The target is a bacterial dodecin domain-containing protein.

Target sequence: MAVAKTLEIISSSTESIEAAVREGIAKAGETIHDIQEAWVQSTKALVNDNKVVEWRVTLKITFIVK

Starting nanobody, numbered sequentially along the chain: EVQLVESGGGLVQPGGSLRLSCAASGFDFDLSAVSWVRQAPGKGLEWIGRIDLLGRTDYNPSLKSLVTISRDNSKNTLYLQMNSLRAEDTATYYCAKDRAALGPPGPEPEFDYWGQGTTVTVSS

Computed backbone of the complex, before any changes:
């Protein structure tokens, strides 16, 4: 029987929300195995000079620990 | 239960060096980002820096040249090396577990747990 754990990650991208999510999961995967899902808890647009300059996402990832 | 216990504080002369330790228990230290924060007497909290679960460090720019943060996951221990200490570095030094295990560079995220602190006094 495997145990599921969660942890929080904040990731960003200048390109898109999708890129921020994909890159965040990929980076976490360098250390964490068996990532099952990510809850996109929040999405923020960082703004400078009335222009969006960065997408920032907070992810709660769920992974299996044996 | 979660515990963060700092040690290594004390009296040091200006120009000296000091290494602080933070012993962690009760959480997955390997899968966490952890920070050092200090508070000088009568002042607010000042974030020193963080080391994330990938081993990457991020420092307060005003302190970057004076400090080095490292971790030893086999000992569940976080370290702060301070060099060329000045009277203004007199403070209580805390370790804290960052809420997010990974994140962009930047100051003072939310912290889940705090240590009790260790006092460093820099004086002749």
């Amino acid at each position: 029987m495997a145990v599921a754990k969660t942890l929080e990650i904040i990731s960003s991208s200048t390109e898109s929300i999708e890129a921020a999510v994909r890159e965040g999961i990929a980076k976490a995967g360098e250390t964490i195995h068996d990532i099952q899902e990510a809850w996109v808890q929040s999405t923020k647009a960082l703004v400078n000079d009335n222009k969006v300059v960065e997408w920032r996402v907070t992810l709660k990832i769920t992974f299996i620990v044996k | 239960e979660v515990q963060l216990v700092e040690s290594g504080g004390g009296l040091v002369q200006p120009g000296g060096s000091l290494r602080l330790s933070c012993a962690a228990s009760g959480f997955d230290f390997d899968l966490s980002a952890v920070s050092w924060v200090r508070q000088a007497p009568g002042k607010g909290l000042e974030w020193i820096g963080r080391i994330d679960l990938l081993g990457r460090t991020d420092y307060n720019p005003s302190l970057k040249s004076l400090v080095t943060i490292s971790r030893d996951n086999s000992k569940n221990t976080l370290y702060l090396q301070m060099n060329s200490l000045r009277a203004e570095d007199t403070a209580t030094y805390y370790c804290a577990k960052d809420r997010a295990a990974l994140g962009p560079p930047g100051p003072e995220p939310e912290f889940d747990y705090w240590g009790q602190g260790t006092t460093v006094t820099v004086s002749s």

Every structure and change in binding described here is a prediction, not a measurement.

The first mutant changes D to E at position 28, in CDR1, and computed binding stays about level. Either acid forms a salt bridge with target K5. The longer glutamate also rests against that lysine, and binder L31 picks up target L7, but these additions bring no evident benefit. The starting design remains the parent, the best design so far and the one on which the next mutant is built.

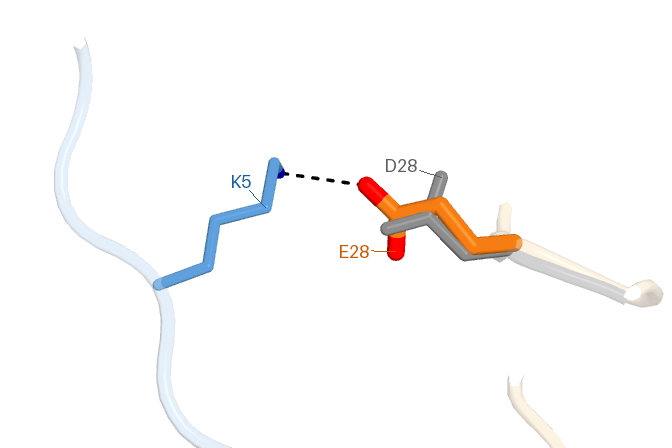
D to E at position 28 beside target K5, with the old side chain in gray, the new one in orange and the target's residues in blue. In every panel, a dashed line is a polar contact in that particular model; the text goes by what most predictions agree on, which may be fewer bonds.

Changing L to D at position 102, in CDR3, is computed to be unfavorable. The leucine lies against target I9, K27 and A28, between a strand and a helix, while its backbone hydrogen bonds to that of target I10. The mutant cannot be placed reliably, but a charge probably suits this largely nonpolar site poorly. The parent is kept.

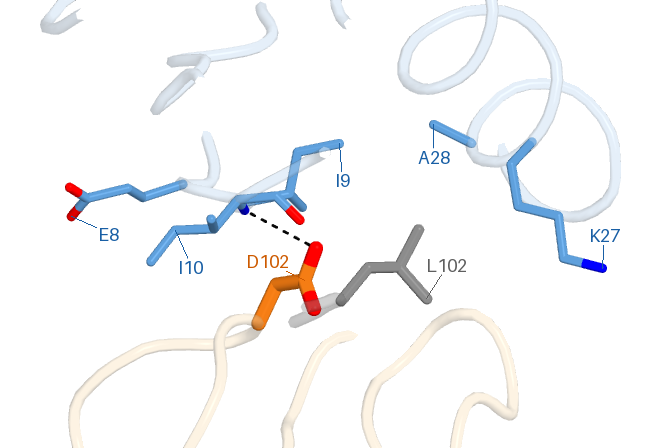
L to D at position 102, with target I9, I10, K27 and A28.

The next mutant pairs A to Y at position 100 with G to L at position 103, both in CDR3, and computed binding goes up. Alanine reaches target E8 and I10, whereas the tyrosine also covers I9 and T58. Binder L103 settles against target I10, which glycine only grazes. Nearby, binder A101 gains contact with target L7, and binder P107 with target I10 and R56. Fuller coverage of the strands is a likely reason, though the effects of the two substitutions cannot be separated. This mutant becomes the parent.

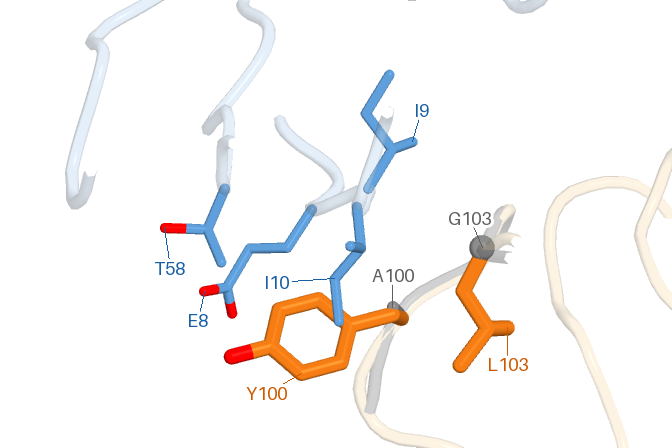
A to Y at position 100 and G to L at position 103, with target E8, I9, I10 and T58.

With Y to D at position 100 and P to D at position 104, computed binding goes down sharply. Both original CDR3 residues lie on target I10, and the mutant has no dependable bound structure. Carboxylates are presumably poor covers for that hydrophobic side chain, and the one at position 100 may also be repelled by target E8.

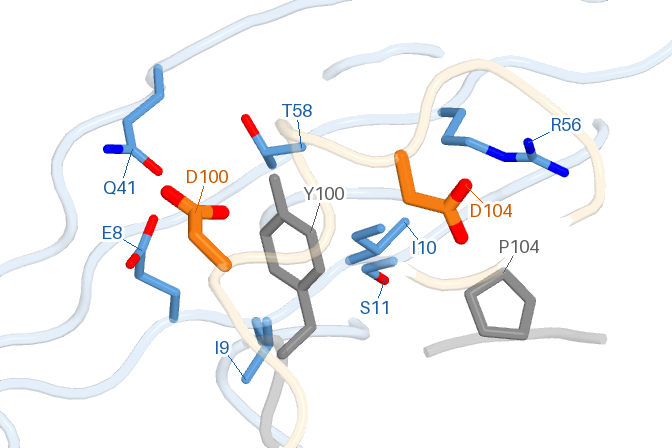
Y to D at position 100 and P to D at position 104, overlaid on the parent's pose, with target E8, I10, R56 and T58.

On its own, Y to L at position 100 is computed to be strongly unfavorable. It removes the ring that spans target E8, I9, I10 and T58, and leaves the binder's placement uncertain. Hydrophobicity is evidently not enough here, and a flat ring may fit the strand surface better than a branched leucine does.

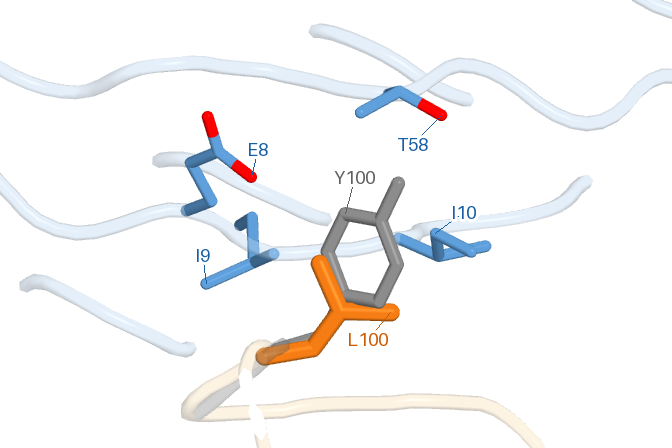
Y to L at position 100, with target E8, I9, I10 and T58.

Combining D to T at position 28 with L to E at position 54, in CDR2, sends computed binding far down. Threonine cannot keep the salt bridge to target K5. The leucine only skims target K27, E30 and T31, but a glutamate there could be repelled by E30. Without a trustworthy model of the complex, either explanation is conjecture.

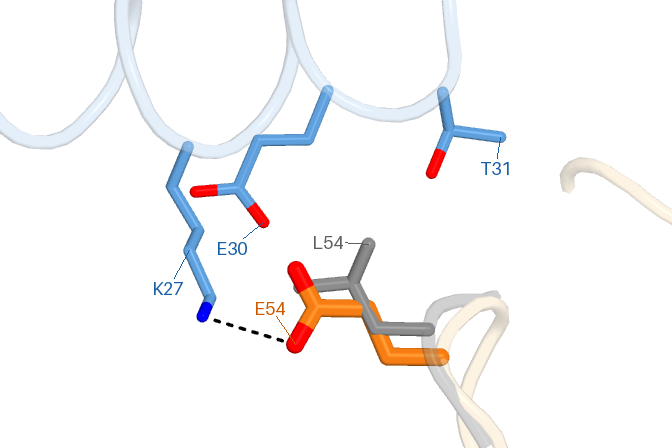
L to E at position 54, with target K27, E30 and T31.

A mutant carrying D to L at position 28, L to K at position 102 and P to F at position 105 is computed to be highly unfavorable, and no clear binding mode emerges. It gives up the acid facing target K5 and puts a charge where leucine meets target I9 and A28. The CDR3 proline has only marginal contact with target R56, although replacing it could alter the loop's shape.

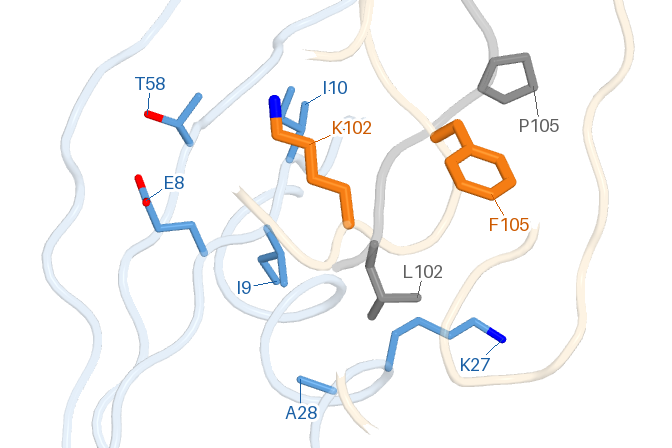
L to K at position 102 and P to F at position 105, overlaid on the parent's pose, with target I9, I10, K27 and A28.

After L to N at position 102 alone, computed binding goes down steeply, again without a reliable structure. Asparagine is neutral and close to leucine in size, so the site formed by target I9, K27 and A28 appears to need a nonpolar side chain, beyond simply an uncharged one.

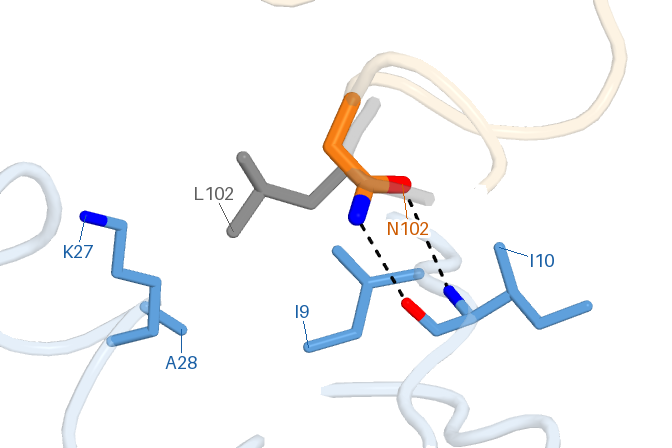
L to N at position 102, with target I9, I10, K27 and A28.

Further along CDR3, P to Q at position 107 is computed to be favorable. Proline leans on target I10 and R56. Glutamine keeps the I10 contact and hydrogen bonds to R56, while binder L103 eases away from target I10. The side chain seems well matched to this mixed surface, offering methylene groups to the isoleucine and an amide to the arginine. The substitution is carried forward.

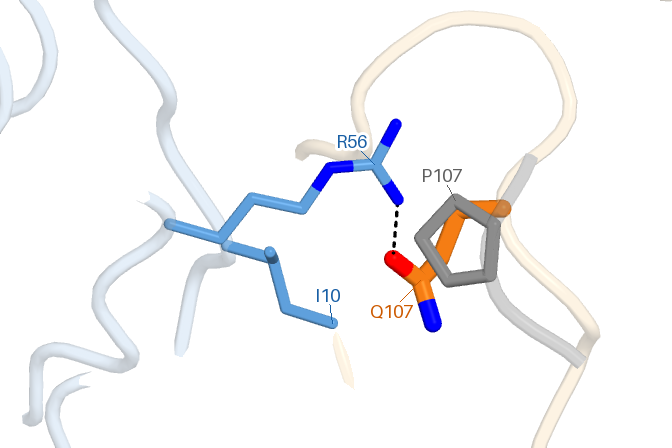
P to Q at position 107, with target I10 and R56.

The next mutant has L to V at position 31, L to M at position 54 and L to M at position 103, one in each CDR, and computed binding goes down. Valine sits against target L7, where leucine has only light contacts with L7, T31, I32 and F63. Binder M54 adds target E30 to the existing K27 contact, and position 103 still just brushes target I10. These contacts do not explain the loss, and the parent stands.

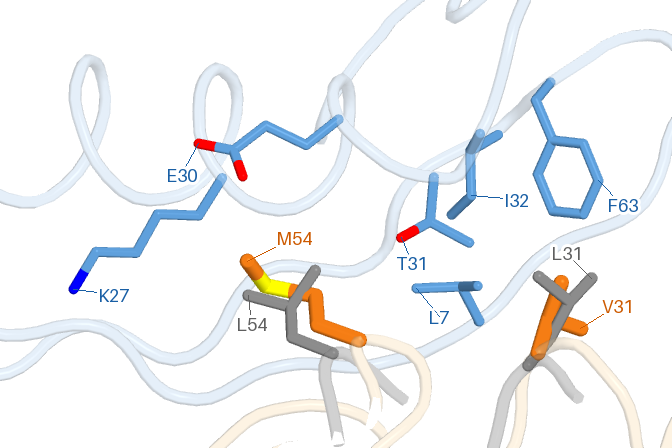
L to M at position 54 and L to V at position 31, with target L7, K27, E30, T31, I32 and F63.

Together, D to E at position 28, F to V at position 29 and L to N at position 54 are computed to be favorable. Where leucine simply rests on target K27, asparagine hydrogen bonds to the K27 backbone and to E30 and T31 on the same helix. Its neighbor, binder L53, gains contact with target L7 and A28 and a backbone hydrogen bond to T31, though binder A101 loses target L7. In CDR1, E28 keeps the salt bridge to target K5, and position 29 has no lasting target contact before or after. The polar network makes N54 the likeliest contributor, but it is not tested alone. All three substitutions pass into the new parent.

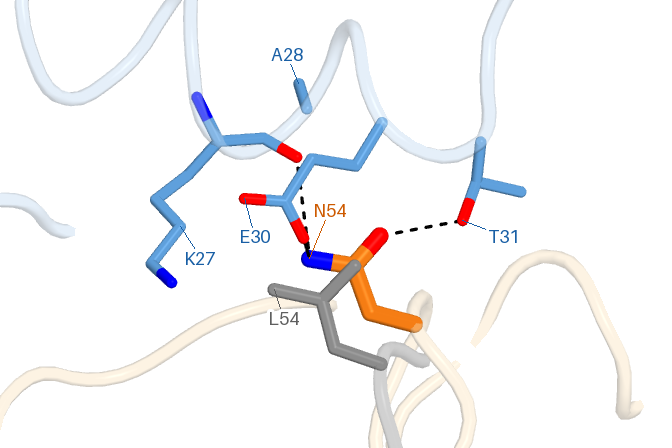
L to N at position 54, with target K27, A28, E30 and T31.

When L to Y at position 53 joins Y to R at position 100 and G to N at position 106, computed binding goes a long way down. Binder Y53 still meets target L7, T31 and I32 but loses A28, and binder N54 loses its bonds to target K27 and T31, suggesting that the ring displaces CDR2. In CDR3, R100 misses target I9 and T58, and R99 no longer lies against target E8. Position 106 stays at the fringe of target R56.

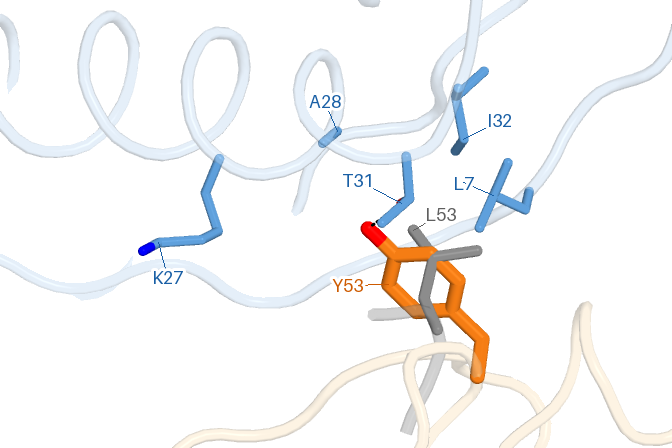
L to Y at position 53, with target L7, K27, A28, T31 and I32.

Within CDR3, the set of A to S at position 101, L to P at position 102 and P to L at position 104 is computed to be very unfavorable. In the parent, the backbones of positions 101 and 102 pair with those of target E8 and I10, and P104 covers target I10, S12 and R56. Proline has no amide hydrogen and restricts the backbone, so it could disrupt that pairing, but the mutant's structure is too uncertain to confirm this.

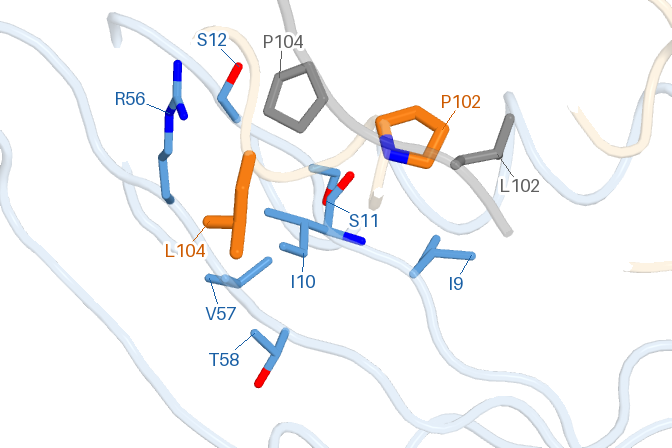
L to P at position 102 and P to L at position 104, overlaid on the parent's pose, with target I9, I10, S12 and R56.

For N to H at position 54, P to M at position 104 and G to E at position 106, computed binding goes down heavily. Histidine keeps the bonds to target K27 and T31 but not E30, and binder L53 loses target L7, A28 and its backbone bond to T31. Methionine trades target S12 for S11. Binder E106 forms a salt bridge with target R56 but also approaches the like charge of target E54. That repulsion and a loosened CDR2 may outweigh the new ion pair.

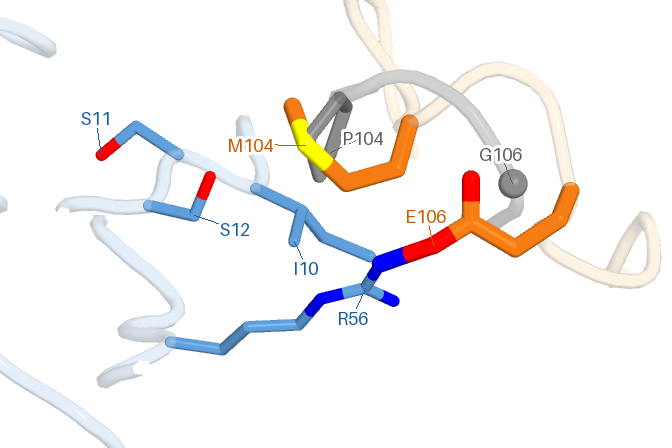
P to M at position 104 and G to E at position 106, with target I10, S11, S12 and R56.

Pairing Y to A at position 100 with L to S at position 102 is computed to be strongly unfavorable. The backbone bond to target I10 survives, but alanine gives up target I9 and T58, and serine no longer reaches K27 or A28. Binder L53 shifts from target L7 and A28 to I9, and binder P104 adds target S11. Backbone pairing apparently cannot make up for the missing side-chain bulk.

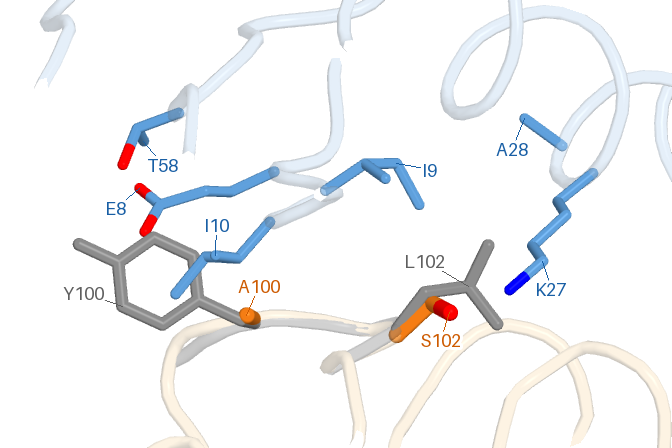
Y to A at position 100 and L to S at position 102, with target E8, I9, I10, K27, A28 and T58.

With Q to L at position 107, computed binding goes down. Leucine touches target I10 and R56, but its side chain cannot hydrogen bond. The target arginine also loses its contact with binder P104 and its bond to the backbone of binder P105. New contacts, from binder L103 to target I10 and from P104 to target S11, do not compensate, which supports the idea that R56 prefers a polar partner here.

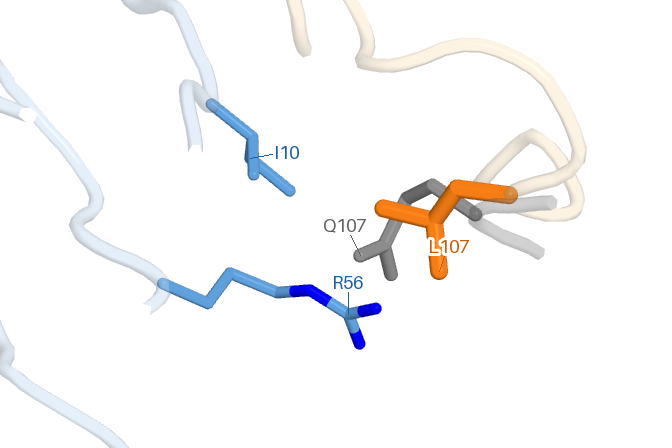
Q to L at position 107, with target I10 and R56.

Changing R to G at position 99 along with Y to I at position 100 is computed to be unfavorable. The CDR3 arginine lies along target E8 and forms a salt bridge with it, while glycine hardly reaches it. Isoleucine retains target E8, I9 and I10 but falls short of T58. Either loss, or a more flexible loop, could be responsible.

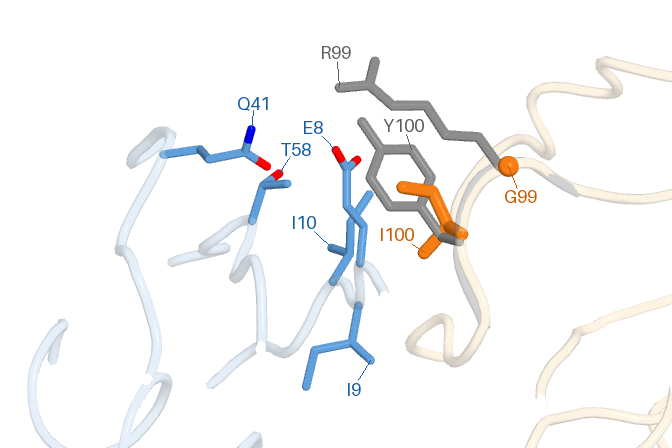
R to G at position 99 and Y to I at position 100, with target E8, I9, I10 and T58.

Made alone, P to L at position 104 takes computed binding down. Leucine keeps target I10, S12 and R56 and adds S11, and binder A101 regains target L7, yet the backbone bond from binder P105 to target R56 disappears. Proline's rigidity may hold the loop in a shape worth more than the extra contact.

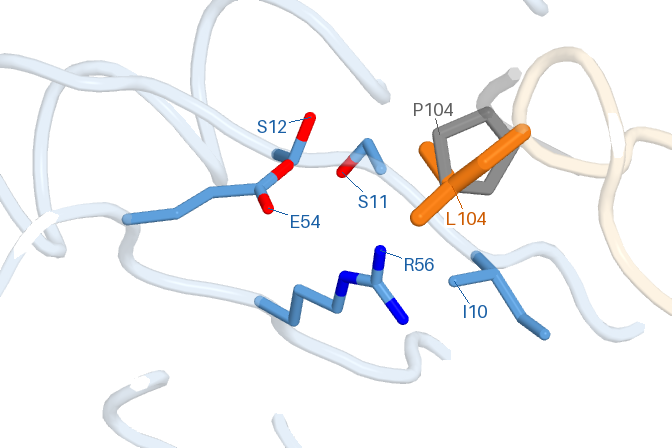
P to L at position 104, with target I10, S11, S12 and R56.

A mutant with L to R at position 31 and N to Y at position 54 is computed to be unfavorable by a wide margin. Arginine keeps leucine's contact with target F63 and adds I32, but it brings a positive charge near target K5, which loses its salt bridge to binder E28. Tyrosine lies across target K27, E30 and T31 while hydrogen bonding only to E30, and binder L53 loses target L7 and its backbone bond to T31. Charge repulsion and crowding at the helix probably both contribute.

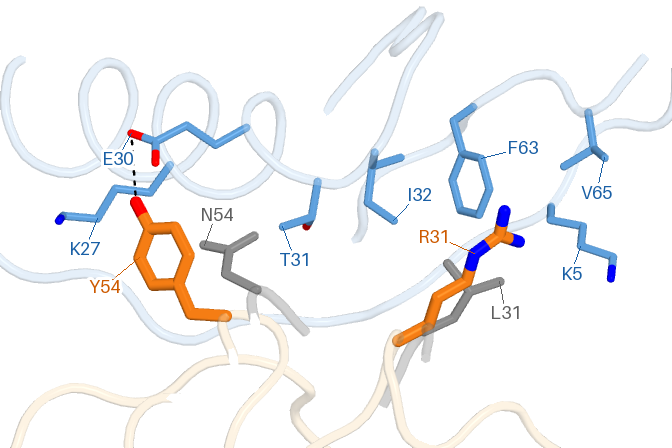
L to R at position 31 and N to Y at position 54, with target K5, K27, E30, T31, I32 and F63.

The best design overall is the standing parent, which differs from the start by E28, V29, N54, Y100, L103 and Q107. Its predicted binding is far better than the starting nanobody's, and its interface is modelled with confidence.

Final sequence: EVQLVESGGGLVQPGGSLRLSCAASGFEVDLSAVSWVRQAPGKGLEWIGRIDLNGRTDYNPSLKSLVTISRDNSKNTLYLQMNSLRAEDTATYYCAKDRYALLPPGQEPEFDYWGQGTTVTVSS

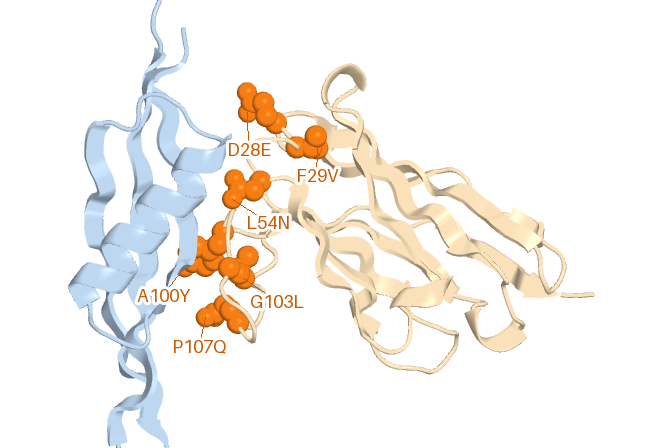
The whole final complex, with the target in pale blue, the binder in pale orange and the side chains that differ from the start as orange spheres.

Against this target, the predictions favor a CDR3 whose backbone at positions 101 and 102 pairs with the strand bearing target E8 and I10. Around that pairing they favor leucine at 102 between strand and helix, tyrosine at 100 reaching target T58, proline at 104, and a hydrogen-bonding glutamine at 107 beside target R56. At the target helix, the preferred combination is leucine at binder position 53 and a compact, polar asparagine at 54. An acid at 28 facing target K5, leucine at 31 on target F63 and arginine at 99 facing target E8 complete the interface, although these preferences, like those in CDR2, rest mostly on combined substitutions.

The predictions argue against polar or charged residues at binder position 102, giving up the ring at 100, bulky rings at 53 or 54, and like charges near target K5, E30 or E54. Extra nonpolar contact does not appear to pay when it costs a hydrogen bond to target R56 or the helix.